Redesigning a minibinder for xanthine dehydrogenase/oxidase

The target is the FAD-binding PCMH-type domain of xanthine dehydrogenase/oxidase from Bos taurus.

Target sequence: FEGERVTWIQASTLKELLDLKAQHPEAKLVVGNTEIGIEMKFKNQLFPMIICPAWIPELNAVEHGPEGISFGAACALSSVEKTLLEAVAKLPTQKTEVFRGVLEQLRWFAGKQVKSVASLGGNIITASPISDLNPVFMASGTKLTIVSRGTRRTVPMDHTFFPSYRKTLLGPEEILLSIEIPYSRE

Starting minibinder, 66 residues: VTRAEFPRNLYPVMDMIAEFFRDASEEIRRQMREARRAFDALPPGTTILNQMRVFRPHLRAAQRAQ

All structures and outcomes here are computed predictions, and none comes from an experiment.

What does Asn50Asp, in the binder's third helix, do to the starting design?

Result: Predicted affinity is higher, and this variant becomes the running best. Neither side chain keeps in contact with the target, and binder Thr47 loses its hydrogen bond to target Glu97, so the contacts do not explain the gain.

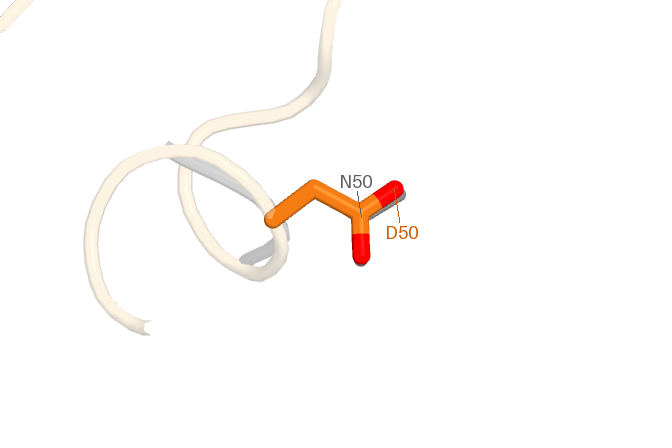
Asn50Asp is shown with the old side chain gray and the new one orange; target residues, blue in close-ups, are too distant to appear here. Here and below, any dashes link polar atoms that lie close in one sampled model; the text counts only contacts that most of the models share.

How does the running best respond to Val13Phe/Gln63His, in the first and third helices?

Result: The pair underperforms in silico. Phe13 keeps valine's contacts with target Pro135 and Met138 and adds Pro129, while binder Met16 loses target Pro129 and Met138. His63 retains a hydrogen bond to the backbone of target Ile130, but gives up glutamine's packing on that residue and its hydrogen bond to target Asp132. This step alone cannot divide the blame.

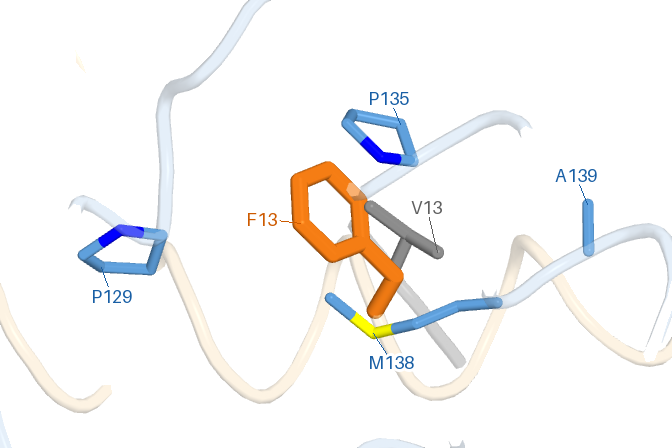
Val13Phe is shown with target Pro129, Pro135, Met138 and Ala139.

What follows from Phe39Leu, which puts a smaller hydrophobic residue in the second helix?

Result: It probably ranks lower, and Phe39 stays. Neither residue has a lasting contact with the target, yet binder Arg56 loses its salt bridge to target Glu104 and its hydrogen bond to target Gln105. Phe39 may support the interface indirectly, through the binder's fold.

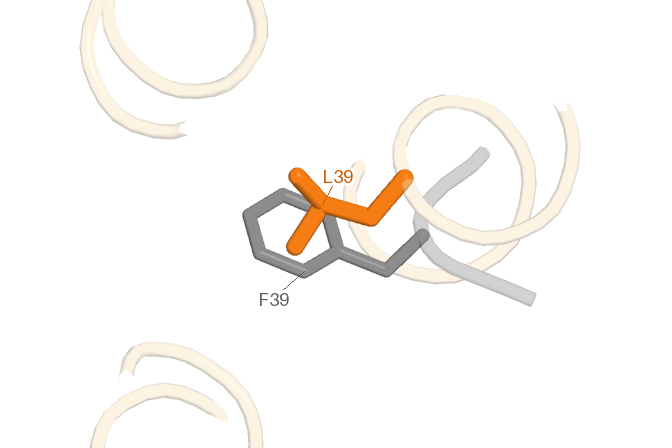
Phe39Leu is shown, with no target residue near enough to draw.

How does Met16Phe, an aromatic ring in place of a flexible chain in the first helix, fare?

Result: The variant is expected to be a weaker binder and is dropped. Phe16 touches target Pro129, Met138 and His159 as methionine does, and adds Phe162. However, binder Phe20 loses target Pro163, and binder Phe21 loses target Tyr165. The rigid ring may fit at its neighbours' expense.

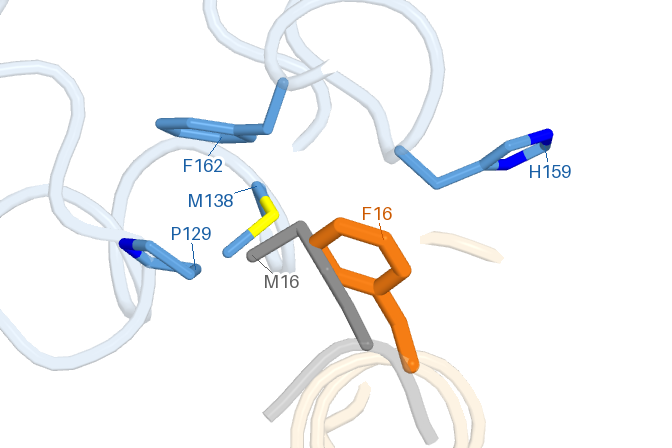
Met16Phe appears beside target Pro129, Met138, His159 and Phe162.

What happens when Ile17Tyr/Arg53Tyr places tyrosines in the first and third helices?

Result: The pair is predicted to be tolerated, with no clear gain, and is not kept. Tyr17 preserves isoleucine's packing on target Pro129 and Ile130, reaches Pro135 and hydrogen-bonds to the Pro129 backbone. Tyr53 still rests against target Glu104 but, being uncharged, cannot form arginine's salt bridge. The effects may cancel, or both may be small.

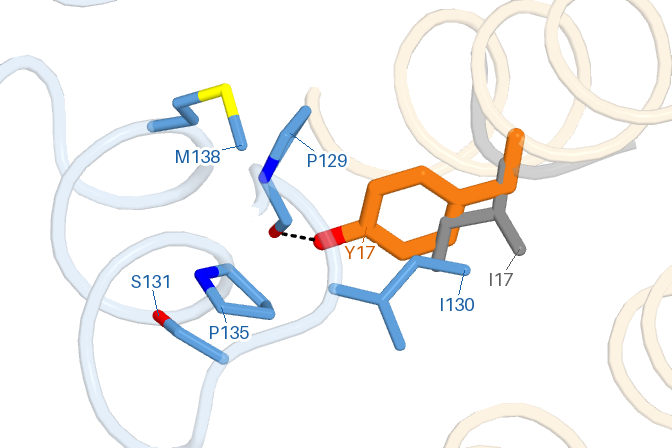
Ile17Tyr is drawn with target Pro129, Ile130, Ser131, Pro135 and Met138.

What about Val13Phe/Gln66Phe, which alters the first helix and the binder's last residue?

Result: Predicted affinity is lower, so the running best stands. Gln66 touches only target Ile130, whereas Phe66 also reaches Pro129 and Tyr165. Phe13 has the same partners as valine. Meanwhile binder Met16, Ile17 and Phe20 lose target Pro129, Ile130 and Pro163 respectively, which suggests that the pair unsettles packing along the first helix.

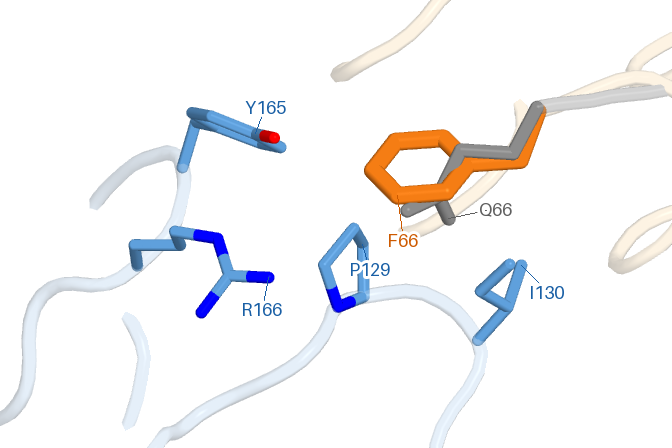
Gln66Phe is shown with target Pro129, Ile130, Tyr165 and Arg166.

Where does Phe20Met/Thr47Arg, in the first helix and the loop before the third, leave the design?

Result: It ranks lower and is set aside. Thr47 simply lies against target Glu97, while Arg47 forms a salt bridge with it and hydrogen-bonds to the target backbone at Gln94, Arg185 and Glu186. Met20 keeps phenylalanine's contacts with target Pro129, Phe162, Ser164 and Tyr165 but loses Pro163. The third helix also sheds packing on target Glu104 and Trp108. The new polar contacts apparently do not repay these losses, though either change could be responsible.

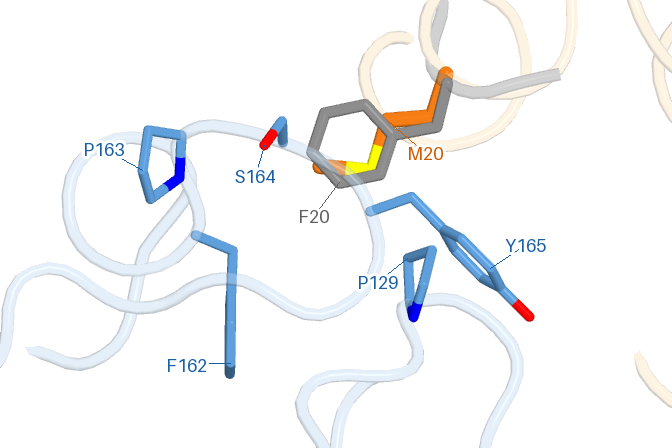
Phe20Met appears with target Pro129, Phe162, Pro163, Ser164 and Tyr165.

What is the effect of Val13Asp/Phe20Ile, both in the first helix?

Result: The pair is predicted to be severely damaging and is discarded. The binder can no longer be placed reliably on the target, so its new contacts cannot be read. A charge facing nonpolar target Pro135 and Met138 is plausibly costly, and removing the ring at binder position 20 may also contribute.

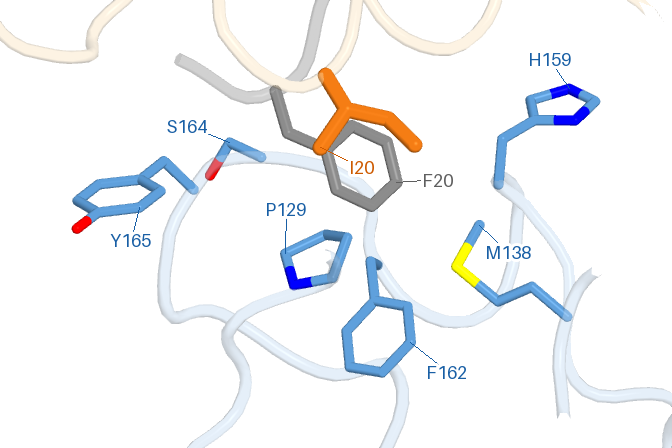
Phe20Ile is shown, with the old binder laid onto the new pose, near target Pro129, Met138, His159, Phe162, Ser164 and Tyr165.

What does Val13Phe do by itself?

Result: It underperforms in silico, and valine stays. The ring still meets target Pro135 and Met138, but binder Met16 loses target Pro129, Met138 and His159 while picking up Phe162. Met16 parts from target Pro129 in all three Phe13 variants, suggesting that the ring crowds this neighbour one helical turn away.

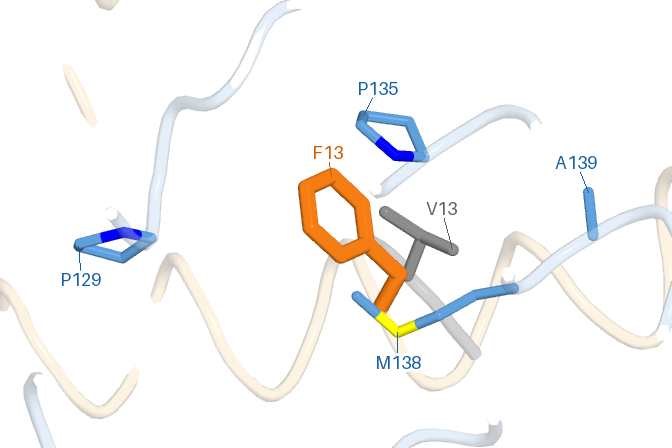
Val13Phe alone is drawn with target Pro129, Pro135, Met138 and Ala139.

How does the design take to Arg8Ile, which removes a charge early in the first helix?

Result: Predicted affinity is about the same, and Arg8 remains. Arginine hydrogen-bonds to the backbone of target Ser140 and touches Ser140 and Pro182. Isoleucine instead lies against target Glu97, Val98, Ala139 and Ser140. This looks like an even trade of a polar contact for packing.

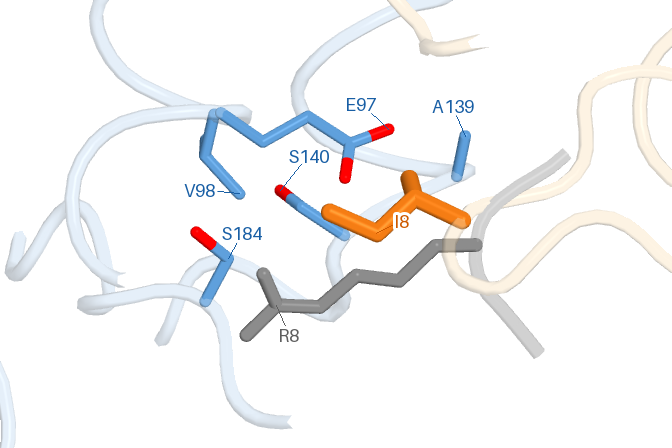
Arg8Ile is shown, with the old binder laid onto the new pose, beside target Glu97, Val98, Ala139, Ser140 and Ser184.

What does Gln63His do by itself?

Result: This variant is expected to be a far weaker binder and is rejected. Glutamine packs against target Ile130 and hydrogen-bonds to its backbone and to target Asp132. Histidine only grazes target Lys112 and Ile130, and the third helix loses packing on target Glu104 and Trp108. Glutamine's flexible amide seems to bridge its partners in a way the ring cannot. Why the earlier pairing with Val13Phe costs less is unclear, although the backbone hydrogen bond survives there.

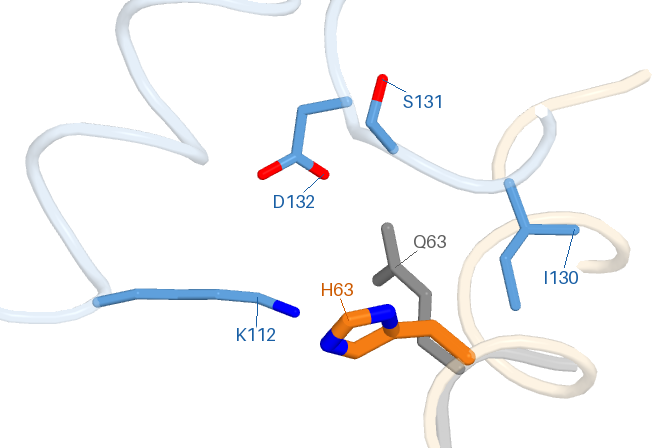
Gln63His appears with target Lys112, Ile130, Ser131 and Asp132.

How does Val13Leu, a slightly larger aliphatic side chain, compare with the running best?

Result: It ranks about level and is not adopted. Leucine covers target Pro135 and Met138 just as valine does, and binder Met16 keeps its partners. The site appears to have room for an extra carbon, though less for an aromatic ring.

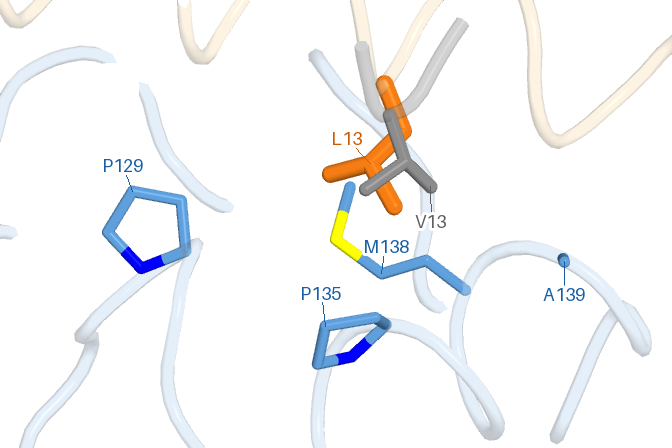
Val13Leu is shown with target Pro129, Pro135, Met138 and Ala139.

What comes of Asn9Met, a polar-to-nonpolar swap in the first helix?

Result: The change is predicted to be roughly neutral, so Asn9 stays. Asparagine only brushes target Ala139, while methionine settles against it. Elsewhere binder Phe6 gains target Val136 and binder Arg56 loses its salt bridge to target Glu104, so gains and losses may balance.

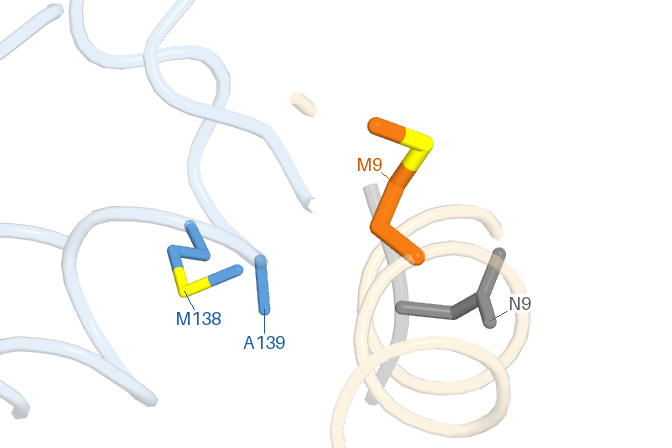
Asn9Met is drawn beside target Met138 and Ala139.

What does Arg53Lys, exchanging one positive residue for another in the third helix, bring?

Result: Predicted affinity is slightly higher, making this the running best. Lysine stays against target Glu104 without arginine's salt bridge. Binder Arg3 and Phe6 gain contacts with target Glu97 and Val136 respectively, but these also appear in variants that rank no higher, so the small gain has no clear explanation.

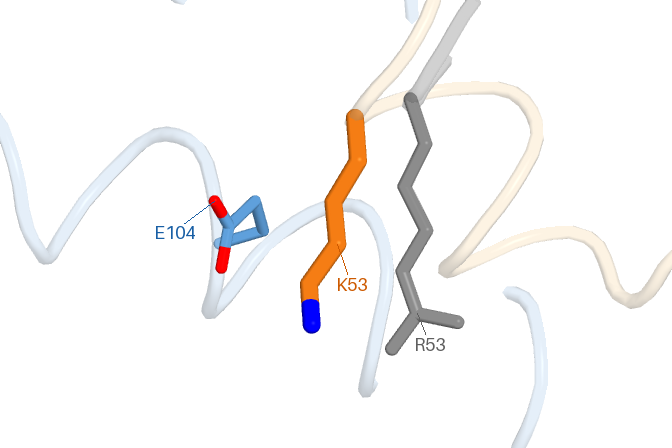
Arg53Lys is shown with target Glu104.

What happens with Pro7Arg/Asp50Asn, which alters the first helix and restores the starting residue at position 50?

Result: The pair is predicted to be slightly advantageous, and both changes enter the running best. Neither position engages the target consistently, before or after, and binder Met52 loses target Gly101, so the contacts offer no reason. Replacing proline may steady the helix. Since Asp50 ranked above asparagine earlier, Arg7 is a tempting explanation, but no variant isolates it.

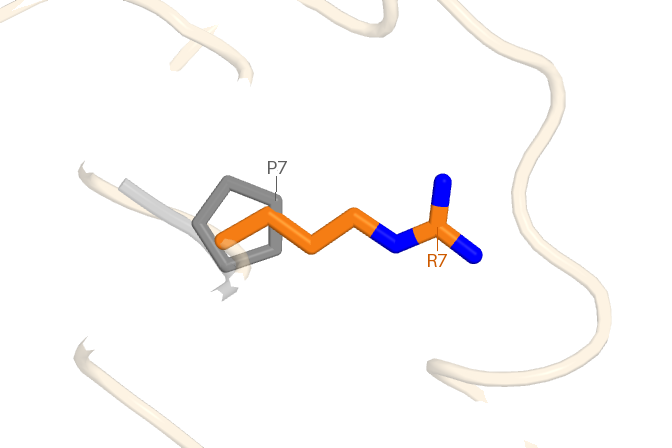
Pro7Arg is shown, with no target residue close enough to appear.

How does Lys53Arg, a return to arginine, fare in this background?

Result: Predicted affinity is essentially unchanged, and Lys53 is retained. Arginine keeps the packing on target Glu104 and regains the salt bridge, but also comes near the like charge of target Arg107. Attraction and repulsion may offset each other, and any preference for lysine seems small and dependent on context.

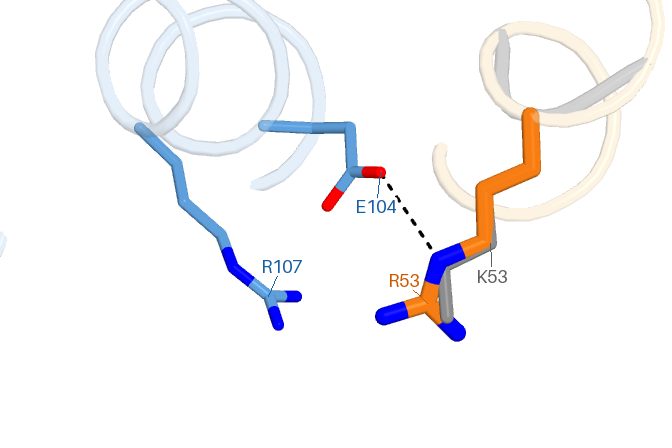
Lys53Arg appears with target Glu104 and Arg107.

The best design overall carries Pro7Arg/Arg53Lys, with Asn50Asp having been adopted and later reversed. It ranks far higher than the starting design, and its interface is predicted with confidence.

Final sequence: VTRAEFRRNLYPVMDMIAEFFRDASEEIRRQMREARRAFDALPPGTTILNQMKVFRPHLRAAQRAQ

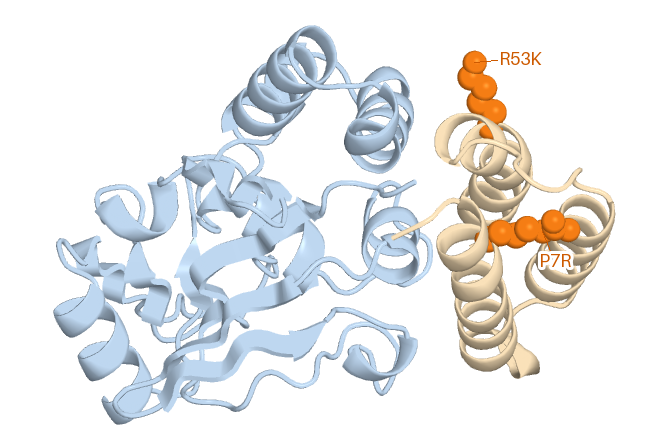
The final complex is shown with the target pale blue, the binder pale orange and the side chains changed by Pro7Arg/Arg53Lys as orange spheres.

The predictions favor a binder whose first helix lays nonpolar side chains over target Pro129, Ile130, Pro135, Met138 and Ala139, and over the target loop from Phe162 to Tyr165. Binder Leu10, Val13, Met16, Ile17, Phe20 and Phe21 form this face. Position 13 suits valine or leucine, and position 16 prefers flexible methionine to phenylalanine. Keeping Phe20 and avoiding a charge at 13 both look prudent, although the evidence comes only from paired changes.

On the third helix, the predictions strongly favor glutamine over histidine at 63, where it hydrogen-bonds to target Asp132 and the Ile130 backbone. Binder Ile48, Leu49, Met52, Phe55 and Leu59 supply nonpolar packing, while binder Arg56 and Arg60 pair with target Glu104 and Asp132 in the final model. Position 53 accepts lysine or arginine. Away from the interface, Phe39 is probably worth keeping. Above all, the predictions argue against adding bulk that gains a contact while disturbing its neighbours' packing.